Notebook: heavy-chain and light-chain swaps in an antibody Fv against a bacterial transcriptional regulator domain

Target, the C-terminal domain protein of a transcriptional regulatory protein from Bacteroidota: MSHTGIEQELSHREAEILKRLCENRNQVVNTQNILLDLWGDDSFFNSRSLHVFITKLRHKLSKDERIRIVNVRGIGYKLIIN
Starting antibody Fv, heavy chain then light chain, each numbered sequentially: VH: QVQLQESGPGLVKPSETLSLTCTVSGGSISSRGYVWGWIRQPPGKGLEWIGSIESRGSTDYNPSLKSRVTISVDTSKNQFSLKMNSMTAADTAVYYCAREDDYYDEDDGSPRWEYFYYWGQGTLVTVSS VL: QSALTQPPSVSGAPGQRVAISCTGSSANIDSGGDVHWYQQLPRTAPKLLIYGNSNRPSGVPDRFSGSQSGTSASLVITGLQPEDEADYFCQSLDYYAVAIVFGTGTKVTVL

The two are predicted to dock like this:
């Protein structure tokens, strides 16, 4: 569902992450589950790549102030729609 | 305060295995949140990352070198090591060990950077018959 | 793996401004991918100069500054000093390959 009305270019990996966050909006999606699902393992080094993709999503979604991706430290990420 | 020192042979014959050790002082190699890496530099050329190891034993390798590289840690000696098989003249380089540091954003708690703050002095490894 | 592209050399007289470019791709330098810079004096190990695009570690003079835009980054040295004559390397993470990548390096010559 598009809340922005703005055309956004998303890479495949960005879209897969956003899909999972949207399906569980307002709930924490565990970092390990994202990594296992999309990277095939939850290694420390893959978590560094996940963070870069989250940052890219935040920038691309920043035009809609109702949407925020928050880091719940030590647990995962949560997409909030206000 | 953390210091790193490379040690190992300066000369390796073609097809043989390079074995280097990095000795860490002024800090513990088993401390969480730090990553230990190997970087090389052929004479007169640029830097090439070889691989890294984190405190729980996970490794990450340069895809172009991965098939012949092993990085390991010996916590009892506060050291980490590099083995590189099948050496050729193209592997002649200065080899550095270094520590990767993370920076956590205090506002959102996210890790941000993968950069090398502490470096060893480097050791020249020549591959020659 | 792919390296970040830098000019092979730049030069300037003492007191002048020089700029070093670092060009990557959407897999390593963009809105989410940060760039770090190292100075390497002759026959020494690299030294961290800039991290996270624009941050200076303690002890690095403010005449060194960094920035990032699009798929490129820039290191600027103002008030060029003779001791700034060195090689300079950018570095990022290729976050698809999960691999650290360095730039091709730039030699700064002080005339």
């Amino acid at each position: 569902m598009s809340h922005t009305g703005i055309e956004q270019e998303l890479s495949h990996r960005e879209a897969e992450i956003l899909k999972r966050l949207c399906e569980n909006r307002n709930q924490v999606v565990n970092t390990q589950n994202i990594l296992l699902d999309l990277w095939g393992d939850d290694s420390f080094f893959n978590s560094r790549s996940l963070h870069v993709f989250i940052t890219k999503l935040r920038h691309k979604l920043s035009k809609d102030e109702r949407i925020r991706i928050v880091n719940v430290r030590g647990i995962g990420y949560k997409l909030i729609i206000n | 305060q953390v210091q790193l020192q490379e040690s190992g042979p300066g000369l390796v014959k073609p097809s043989e295995t390079l074995s280097l050790t990095c000795t860490v002082s002024g800090g513990s190699i088993s401390s969480r949140g730090y990553v230990w890496g190997w970087i090389r530099q052929p004479p007169g050329k640029g830097l090439e990352w070889i691989g890294s190891i984190e405190s729980r034993g996970s490794t990450d390798y340069n895809p172009s070198l991965k098939s012949r590289v092993t990085i390991s840690v010996d916590t009892s000696k506060n050291q980490f090591s590099l083995k590189m098989n099948s050496m050729t003249a193209a592997d002649t380089a200065v080899y550095y060990c270094a520590r990767e540091d993370d920076y956590y954003d205090e506002d959102d708690g996210s890790p941000r950077w993968e950069y090398f703050y502490y470096w060893g002095q480097g050791t020249l490894v020549t591959v020659s018959s | 793996q792919s390296a970040l592209t830098q000019p092979p050399s730049v030069s300037g007289a003492p007191g002048q401004r020089v700029a070093i470019s670092c060009t990557g791709s959407s897999a390593n330098i963009d809105s989410g991918g940060d760039v770090h810079w190292y100075q390497q004096l002759p026959r020494t190990a690299p030294k961290l100069l800039i991290y996270g695009n624009s941050n200076r570690p303690s002890g690095v003079p403010d005449r060194f500054s960094g920035s990032q835009s699009g798929t490129s980054a820039s290191l600027v040295i103002t008030g060029l000093q003779p001791e700034d004559e060195a090689d300079y390397f950018c570095q990022s993470l290729d976050y698809y390959a999960v691999a650290i990548v360095f730039g091709t390096g730039t030699k700064v010559t002080v005339l």

Every structure and every binding effect described here was computed, not measured at the bench.

Round one combined three heavy-chain swaps: V35I in CDR-H1, D60Y in CDR-H2 and Y104A in CDR-H3. The set was predicted to be damaging, so the starting design remained the incumbent. There, V35 had packed against target F44 and F45, D60 had packed against F45, and Y104 had made no steady contact. The model could not place the changed antibody with confidence, so its contacts cannot explain the loss or show which swap was responsible.

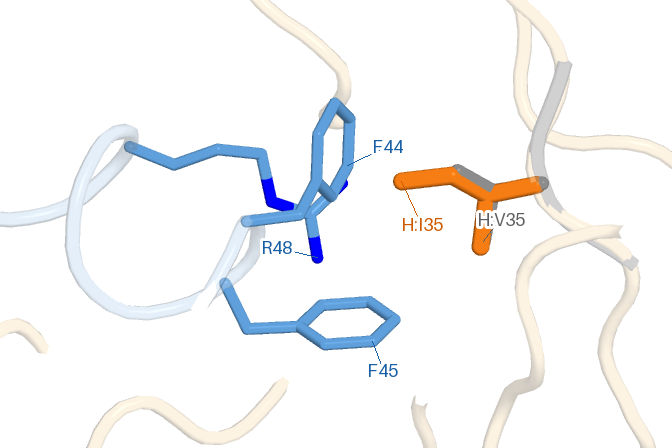
Heavy-chain V35I laid onto the earlier design's pose, with the old side chain gray, the new one orange, and target F44, F45 and R48 blue. Dashes in these pictures mark polar contacts in a single prediction; the text counts only contacts that most of the models share.

Round two made one swap, light-chain L93F in CDR-L3. It was predicted to be beneficial and became the incumbent. L93 had only grazed target R48 and V52, whereas F93 packed against R48, S49 and V52. The larger aromatic side chain probably helped by covering more of this surface. As the only change, it can take the credit.

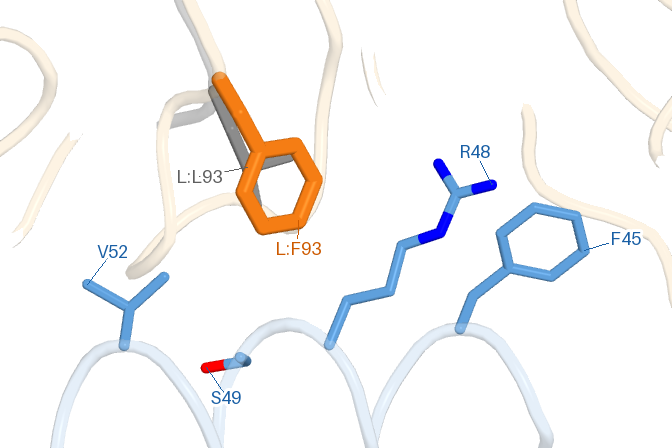
Light-chain L93F beside target R48, S49 and V52, with F45 also drawn.

Round three joined heavy-chain E114F in CDR-H3 to light-chain S31D and G32L in CDR-L1. Together they were predicted to be advantageous, and all three were carried forward. E114 had touched target R48 and V52 only lightly; F114 packed against F44, F45 and R48. L32 now packed on T55, while D31 lost the contacts S31 had made with H59, including a backbone hydrogen bond. The pose also shifted, costing the salt bridge between heavy-chain E100 and R48 but bringing heavy-chain D60 into hydrogen bonds with S43 and the backbone of F45. Added hydrophobic contact is a likely reason for the gain, though the three swaps cannot be separated.

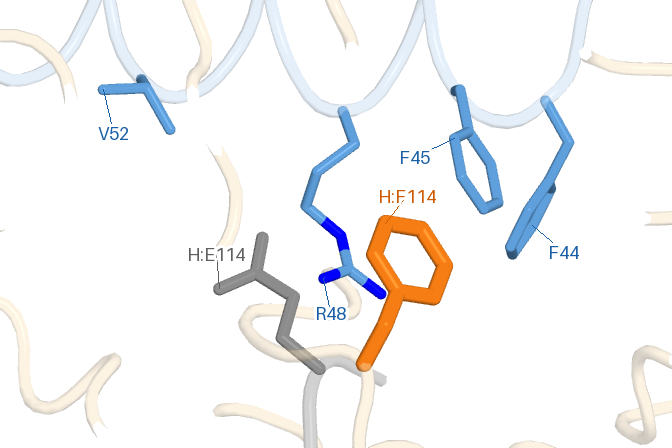
Heavy-chain E114F near target F44, F45, R48 and V52.

Round four tried heavy-chain R112L, W113I and F114E in CDR-H3 with light-chain I100L in CDR-L3. This combination was predicted to be deleterious, and the incumbent stood. L112 kept the backbone hydrogen bond to target R48 and added packing on H51, I113 touched R48 as lightly as W113 had, and L100 still packed on F45. E114 stayed against F44 and F45 but no longer packed on R48. Swapping an aromatic ring for a charged side chain beside two phenylalanines may have contributed, but the round does not isolate it.

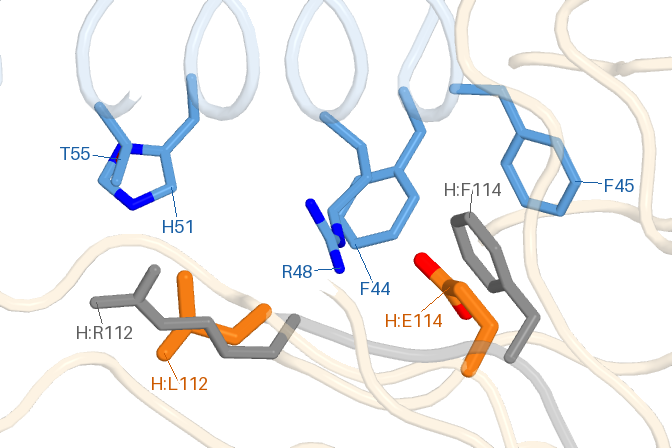
Heavy-chain F114E and R112L, with target F44, F45, R48, H51 and T55 drawn.

Round five changed four heavy-chain residues: V35L in CDR-H1, and D102T, D107E and G109E in CDR-H3. The set was predicted to be beneficial, and all four swaps entered the incumbent. L35 kept the packing on target F44, and T102 now packed there too. E107 made a backbone hydrogen bond to R73. G109 had barely reached R73, but E109 formed a salt bridge with it and hydrogen bonds to N71 and the backbone of G74. The new negative charge beside a positive arginine plausibly helped, although the other three swaps came with it.

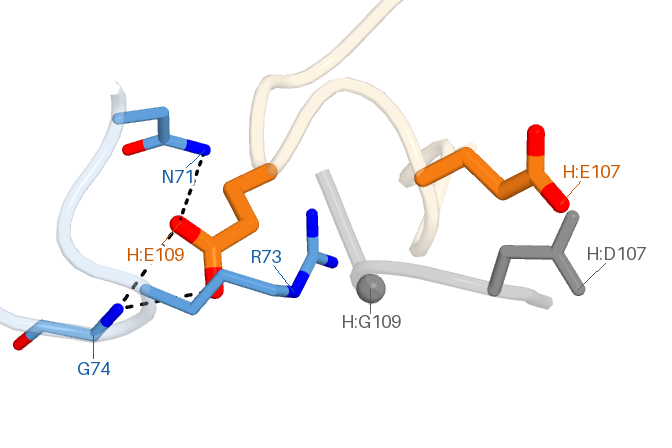
Heavy-chain G109E and D107E near target N71, R73 and G74, with the old binder laid onto the new pose.

Round six put heavy-chain R56N in CDR-H2 together with heavy-chain F114I and light-chain V98G in CDR-H3 and CDR-L3. It was predicted to be damaging, and none of the three was kept. R56 had held target D42 through a salt bridge and a hydrogen bond to its backbone; N56 made no steady contact. I114 still packed on F44 and F45 but not on R48, and G98 lost most of V98's packing on F45. The lost charge pairing and smaller hydrophobic surface are both possible causes, and their shares are unknown.

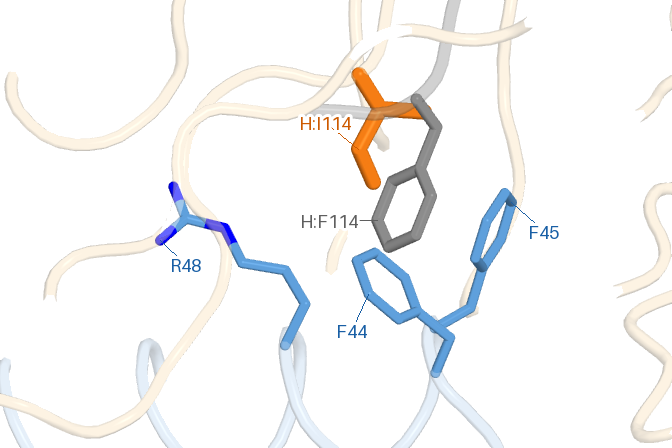
Heavy-chain F114I near target F44, F45 and R48.

Round seven paired heavy-chain D60G in CDR-H2 with S110G and F114L in CDR-H3. The prediction was strongly deleterious, leaving the incumbent unchanged. D60 had hydrogen-bonded to target S43 and packed on F45; G60 only brushed F45. G110 likewise lost S110's hydrogen bond to R48 and its packing on H51, while L114 kept contact with F45 alone. Two glycines without side chains to make those contacts may account for part of the drop, but the three effects remain tangled.

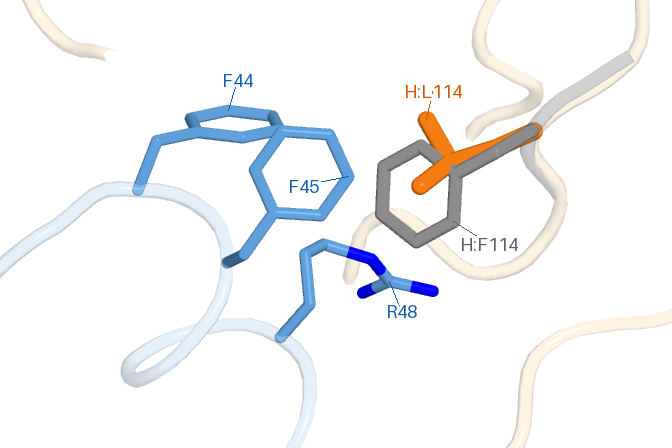
Heavy-chain F114L near target F44, F45 and R48, with the old binder laid onto the new pose.

Round eight tested light-chain L32H in CDR-L1 by itself. The swap was predicted to be severely damaging, and L32 was retained. In the incumbent, L32 packed on target V52, T55 and K56 and made a backbone hydrogen bond to R48. H32 instead packed on R58 in a different pose. The more polar histidine probably suits the leucine's site poorly, although the altered pose prevents a contact-by-contact comparison.

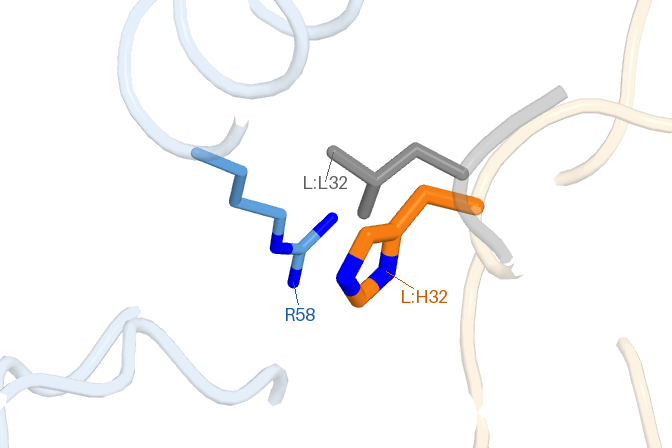
Light-chain L32H with target R58, the old binder laid onto the new pose.

Round nine brought together heavy-chain L35A in CDR-H1, heavy-chain E109D and P111L in CDR-H3, and light-chain L32G in CDR-L1. Its predicted effect was heavily deleterious, so the incumbent carried on. A35 barely met target F44, and G32 kept only a faint contact with K56. D109 lost the links to N71, R73 and G74, making a backbone hydrogen bond to R58 instead. L111 no longer packed on F44 and S47. Smaller side chains at several contact points may explain some of the loss, but no single swap can be blamed.

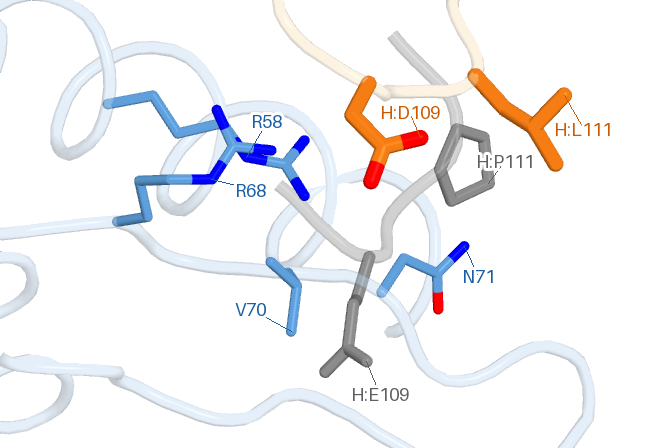
Heavy-chain E109D and P111L, with target R58, R68, V70 and N71 drawn and the old binder laid onto the new pose.

Round ten combined heavy-chain E106Y, D108L and S110E in CDR-H3 with light-chain Y95D in CDR-L3. The group was predicted to be very damaging, and the incumbent survived intact. It had used D108 for a salt bridge with target R48 and a hydrogen bond to H51, S110 for a hydrogen bond to R48, and Y95 for packing on V52, F53 and K56. E106 had supplied a backbone hydrogen bond to R73. The new complex had no reliable predicted arrangement. Losing D108's charge beside R48 is one possible cause among several.

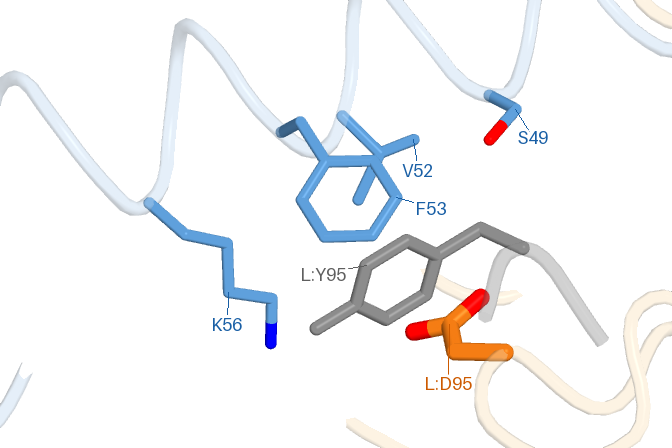
Light-chain Y95D laid onto the earlier design's pose, near target S49, V52, F53 and K56.

Round eleven changed only light-chain Y95F in CDR-L3. This was predicted to be strongly deleterious, and the tyrosine stayed. Y95 had packed on target V52, F53 and K56 while its backbone hydrogen-bonded to S49. Phenylalanine keeps the ring and loses only the hydroxyl, yet the model no longer settled on a dependable pose. The hydroxyl therefore seems to matter, but the incumbent's contacts do not show why.

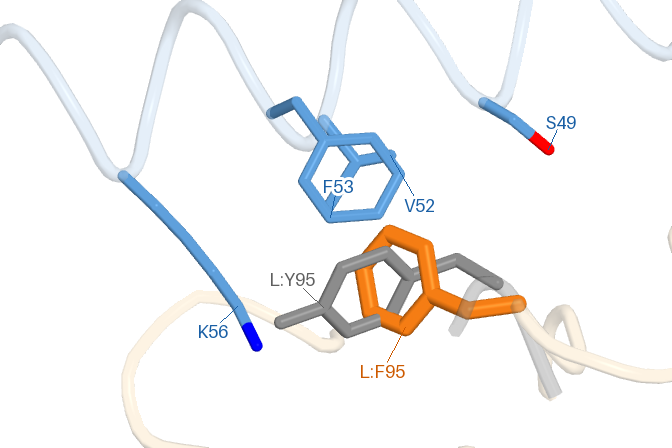
Light-chain Y95F near target S49, V52, F53 and K56.

Round twelve swapped heavy-chain D108S in CDR-H3 along with light-chain D30S and L32D in CDR-L1 and F93Y in CDR-L3. The result was predicted to be profoundly damaging, and all four original residues were retained. S108 lost D108's contacts with target R48 and H51, and S30 lost D30's salt bridge with K56. D32 made no steady contact, while Y93 packed on V52 rather than F45 and R48. Removing two negative charges that faced positive residues is a reasonable partial explanation, but the whole pose had changed.

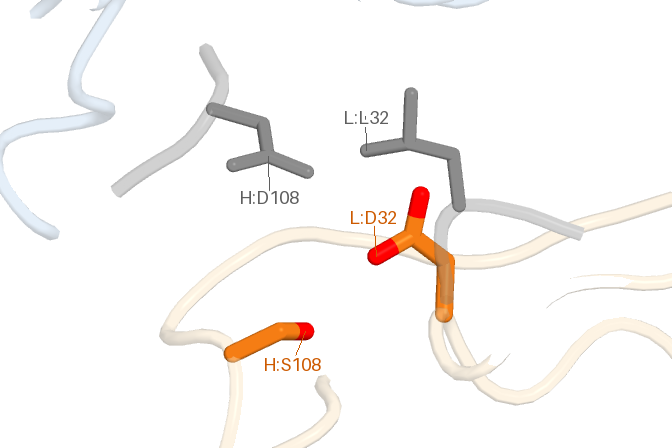
Light-chain L32D and heavy-chain D108S with the old binder laid onto the new pose, where no target residue lies close enough to be drawn.

Round thirteen set heavy-chain S52M in CDR-H2 beside light-chain D30E in CDR-L1 and Y95K in CDR-L3. It was predicted to be highly deleterious, and the incumbent held. S52 had only skimmed target F45, D30 had formed a salt bridge with K56, and Y95 had packed on V52, F53 and K56. No trustworthy pose emerged for the variant. K95 would place a positive charge where the tyrosine had met K56, a plausible source of trouble that this mixed round cannot confirm.

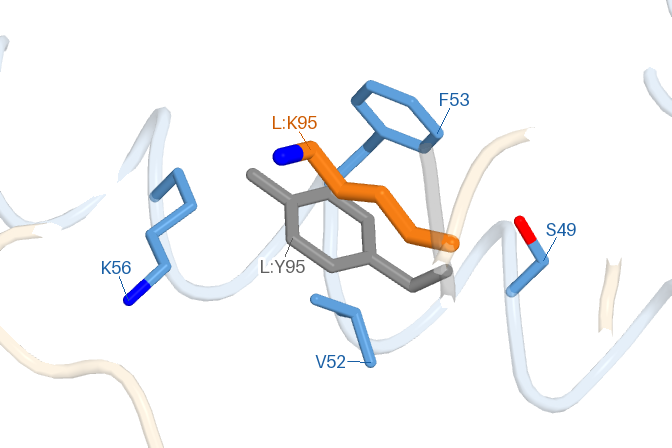
Light-chain Y95K near target S49, V52, F53 and K56.

Round fourteen made the single swap F114Y in heavy-chain CDR-H3. It was predicted to be severely damaging, so F114 remained. Y114 still packed on target F44, F45 and R48 and even gained a hydrogen bond to the backbone of F44. Elsewhere, heavy-chain T102 and P111 lost their packing on F44, while L35 and D60 gained contacts with F45. These mixed changes do not explain so large a predicted loss.

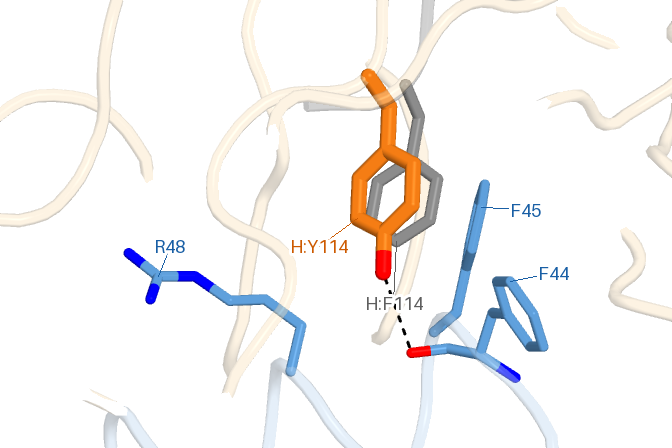
Heavy-chain F114Y near target F44, F45 and R48.

Round fifteen tested heavy-chain E100D in CDR-H3 alone. The swap was predicted to be neutral, and the incumbent kept E100. That residue had packed on target F45; D100, one carbon shorter with the same charge, only grazed it. This packing therefore appears to contribute little.

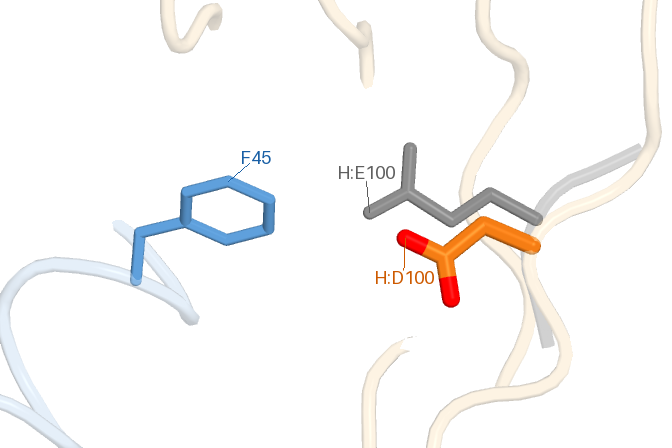
Heavy-chain E100D near target F45.

Round sixteen gathered heavy-chain D60I in CDR-H2, heavy-chain E107Q and F114I in CDR-H3, and light-chain F93M in CDR-L3. Together they were predicted to be strongly damaging, and none was adopted. D60 had hydrogen-bonded to target S43, E107 had made a backbone hydrogen bond to R73, and F114 and F93 had both packed on F45 and R48. The variant's placement was too uncertain to compare. Replacing two aromatic rings and a polar contact may have hurt, but the contributions cannot be divided.

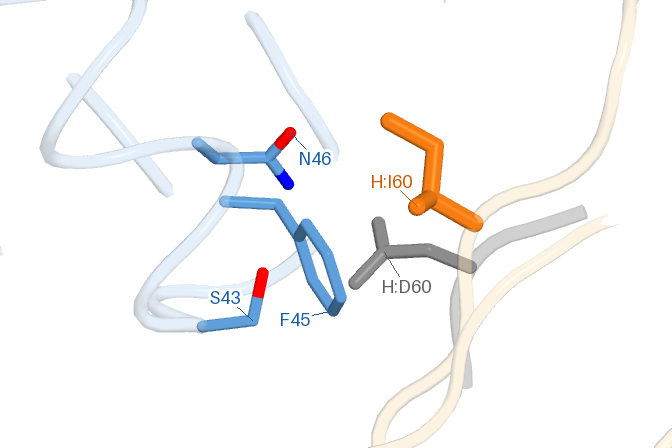
Heavy-chain D60I near target S43, F45 and N46.

Round seventeen joined heavy-chain E54D in CDR-H2, heavy-chain E109D and F114D in CDR-H3, and light-chain F93Y in CDR-L3. The combination was predicted to be markedly deleterious, and the incumbent was unchanged. E54 had no steady target contact to lose, but E109 had joined N71, R73 and G74, while F114 and F93 had packed on F45 and R48. The model gave no firm pose for the replacement. A charged D114 beside target phenylalanines is a likely liability, though not an isolated one.

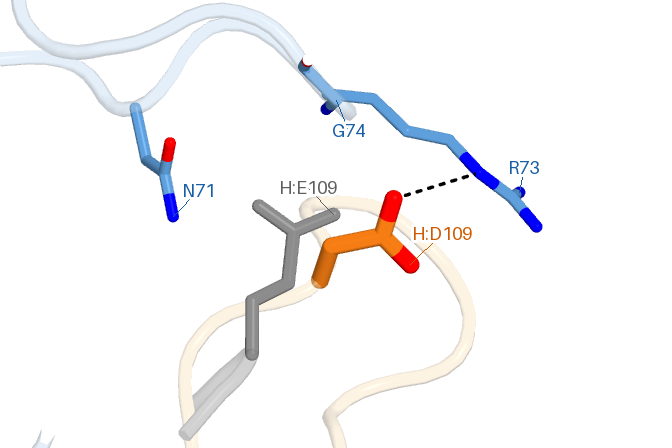
Heavy-chain E109D near target N71, R73 and G74.

The overall best was the design from round five, predicted to be far better than the start and modelled with a confident interface: VH: QVQLQESGPGLVKPSETLSLTCTVSGGSISSRGYLWGWIRQPPGKGLEWIGSIESRGSTDYNPSLKSRVTISVDTSKNQFSLKMNSMTAADTAVYYCAREDTYYDEEDESPRWFYFYYWGQGTLVTVSS VL: QSALTQPPSVSGAPGQRVAISCTGSSANIDDLGDVHWYQQLPRTAPKLLIYGNSNRPSGVPDRFSGSQSGTSASLVITGLQPEDEADYFCQSFDYYAVAIVFGTGTKVTVL

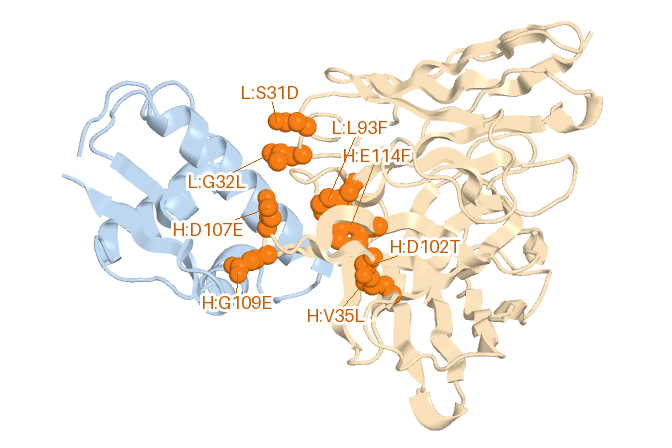
The whole final complex, with the target pale blue, the binder pale orange, and side chains that differ from the start shown as orange spheres.

For this target, the predictions favor an aromatic and hydrophobic core framed by well-placed charges. Around target F44, F45 and R48, phenylalanine is favored at heavy-chain 114 and light-chain 93. At 114, tyrosine failed on its own, while glutamate, isoleucine, leucine and aspartate appeared only in losing groups. At 93, phenylalanine beat leucine directly; the cases against tyrosine and methionine are confounded. Light-chain 32 favors leucine against V52, T55 and K56, and histidine there should be avoided. Light-chain 95 calls for tyrosine near V52, F53 and K56, since even phenylalanine was costly.

Around that core, acidic side chains suit the target's positive residues: heavy-chain D108 at R48, heavy-chain E109 at R73 and light-chain D30 at K56. Heavy-chain R56 offers the reverse pairing with D42. Heavy-chain D60 and S110 add polar contacts with S43 and R48. Keeping these residues is sensible, but their replacements were tested only in groups, so their individual worth is unproven. Heavy-chain 100 is more forgiving, accepting either glutamate or aspartate.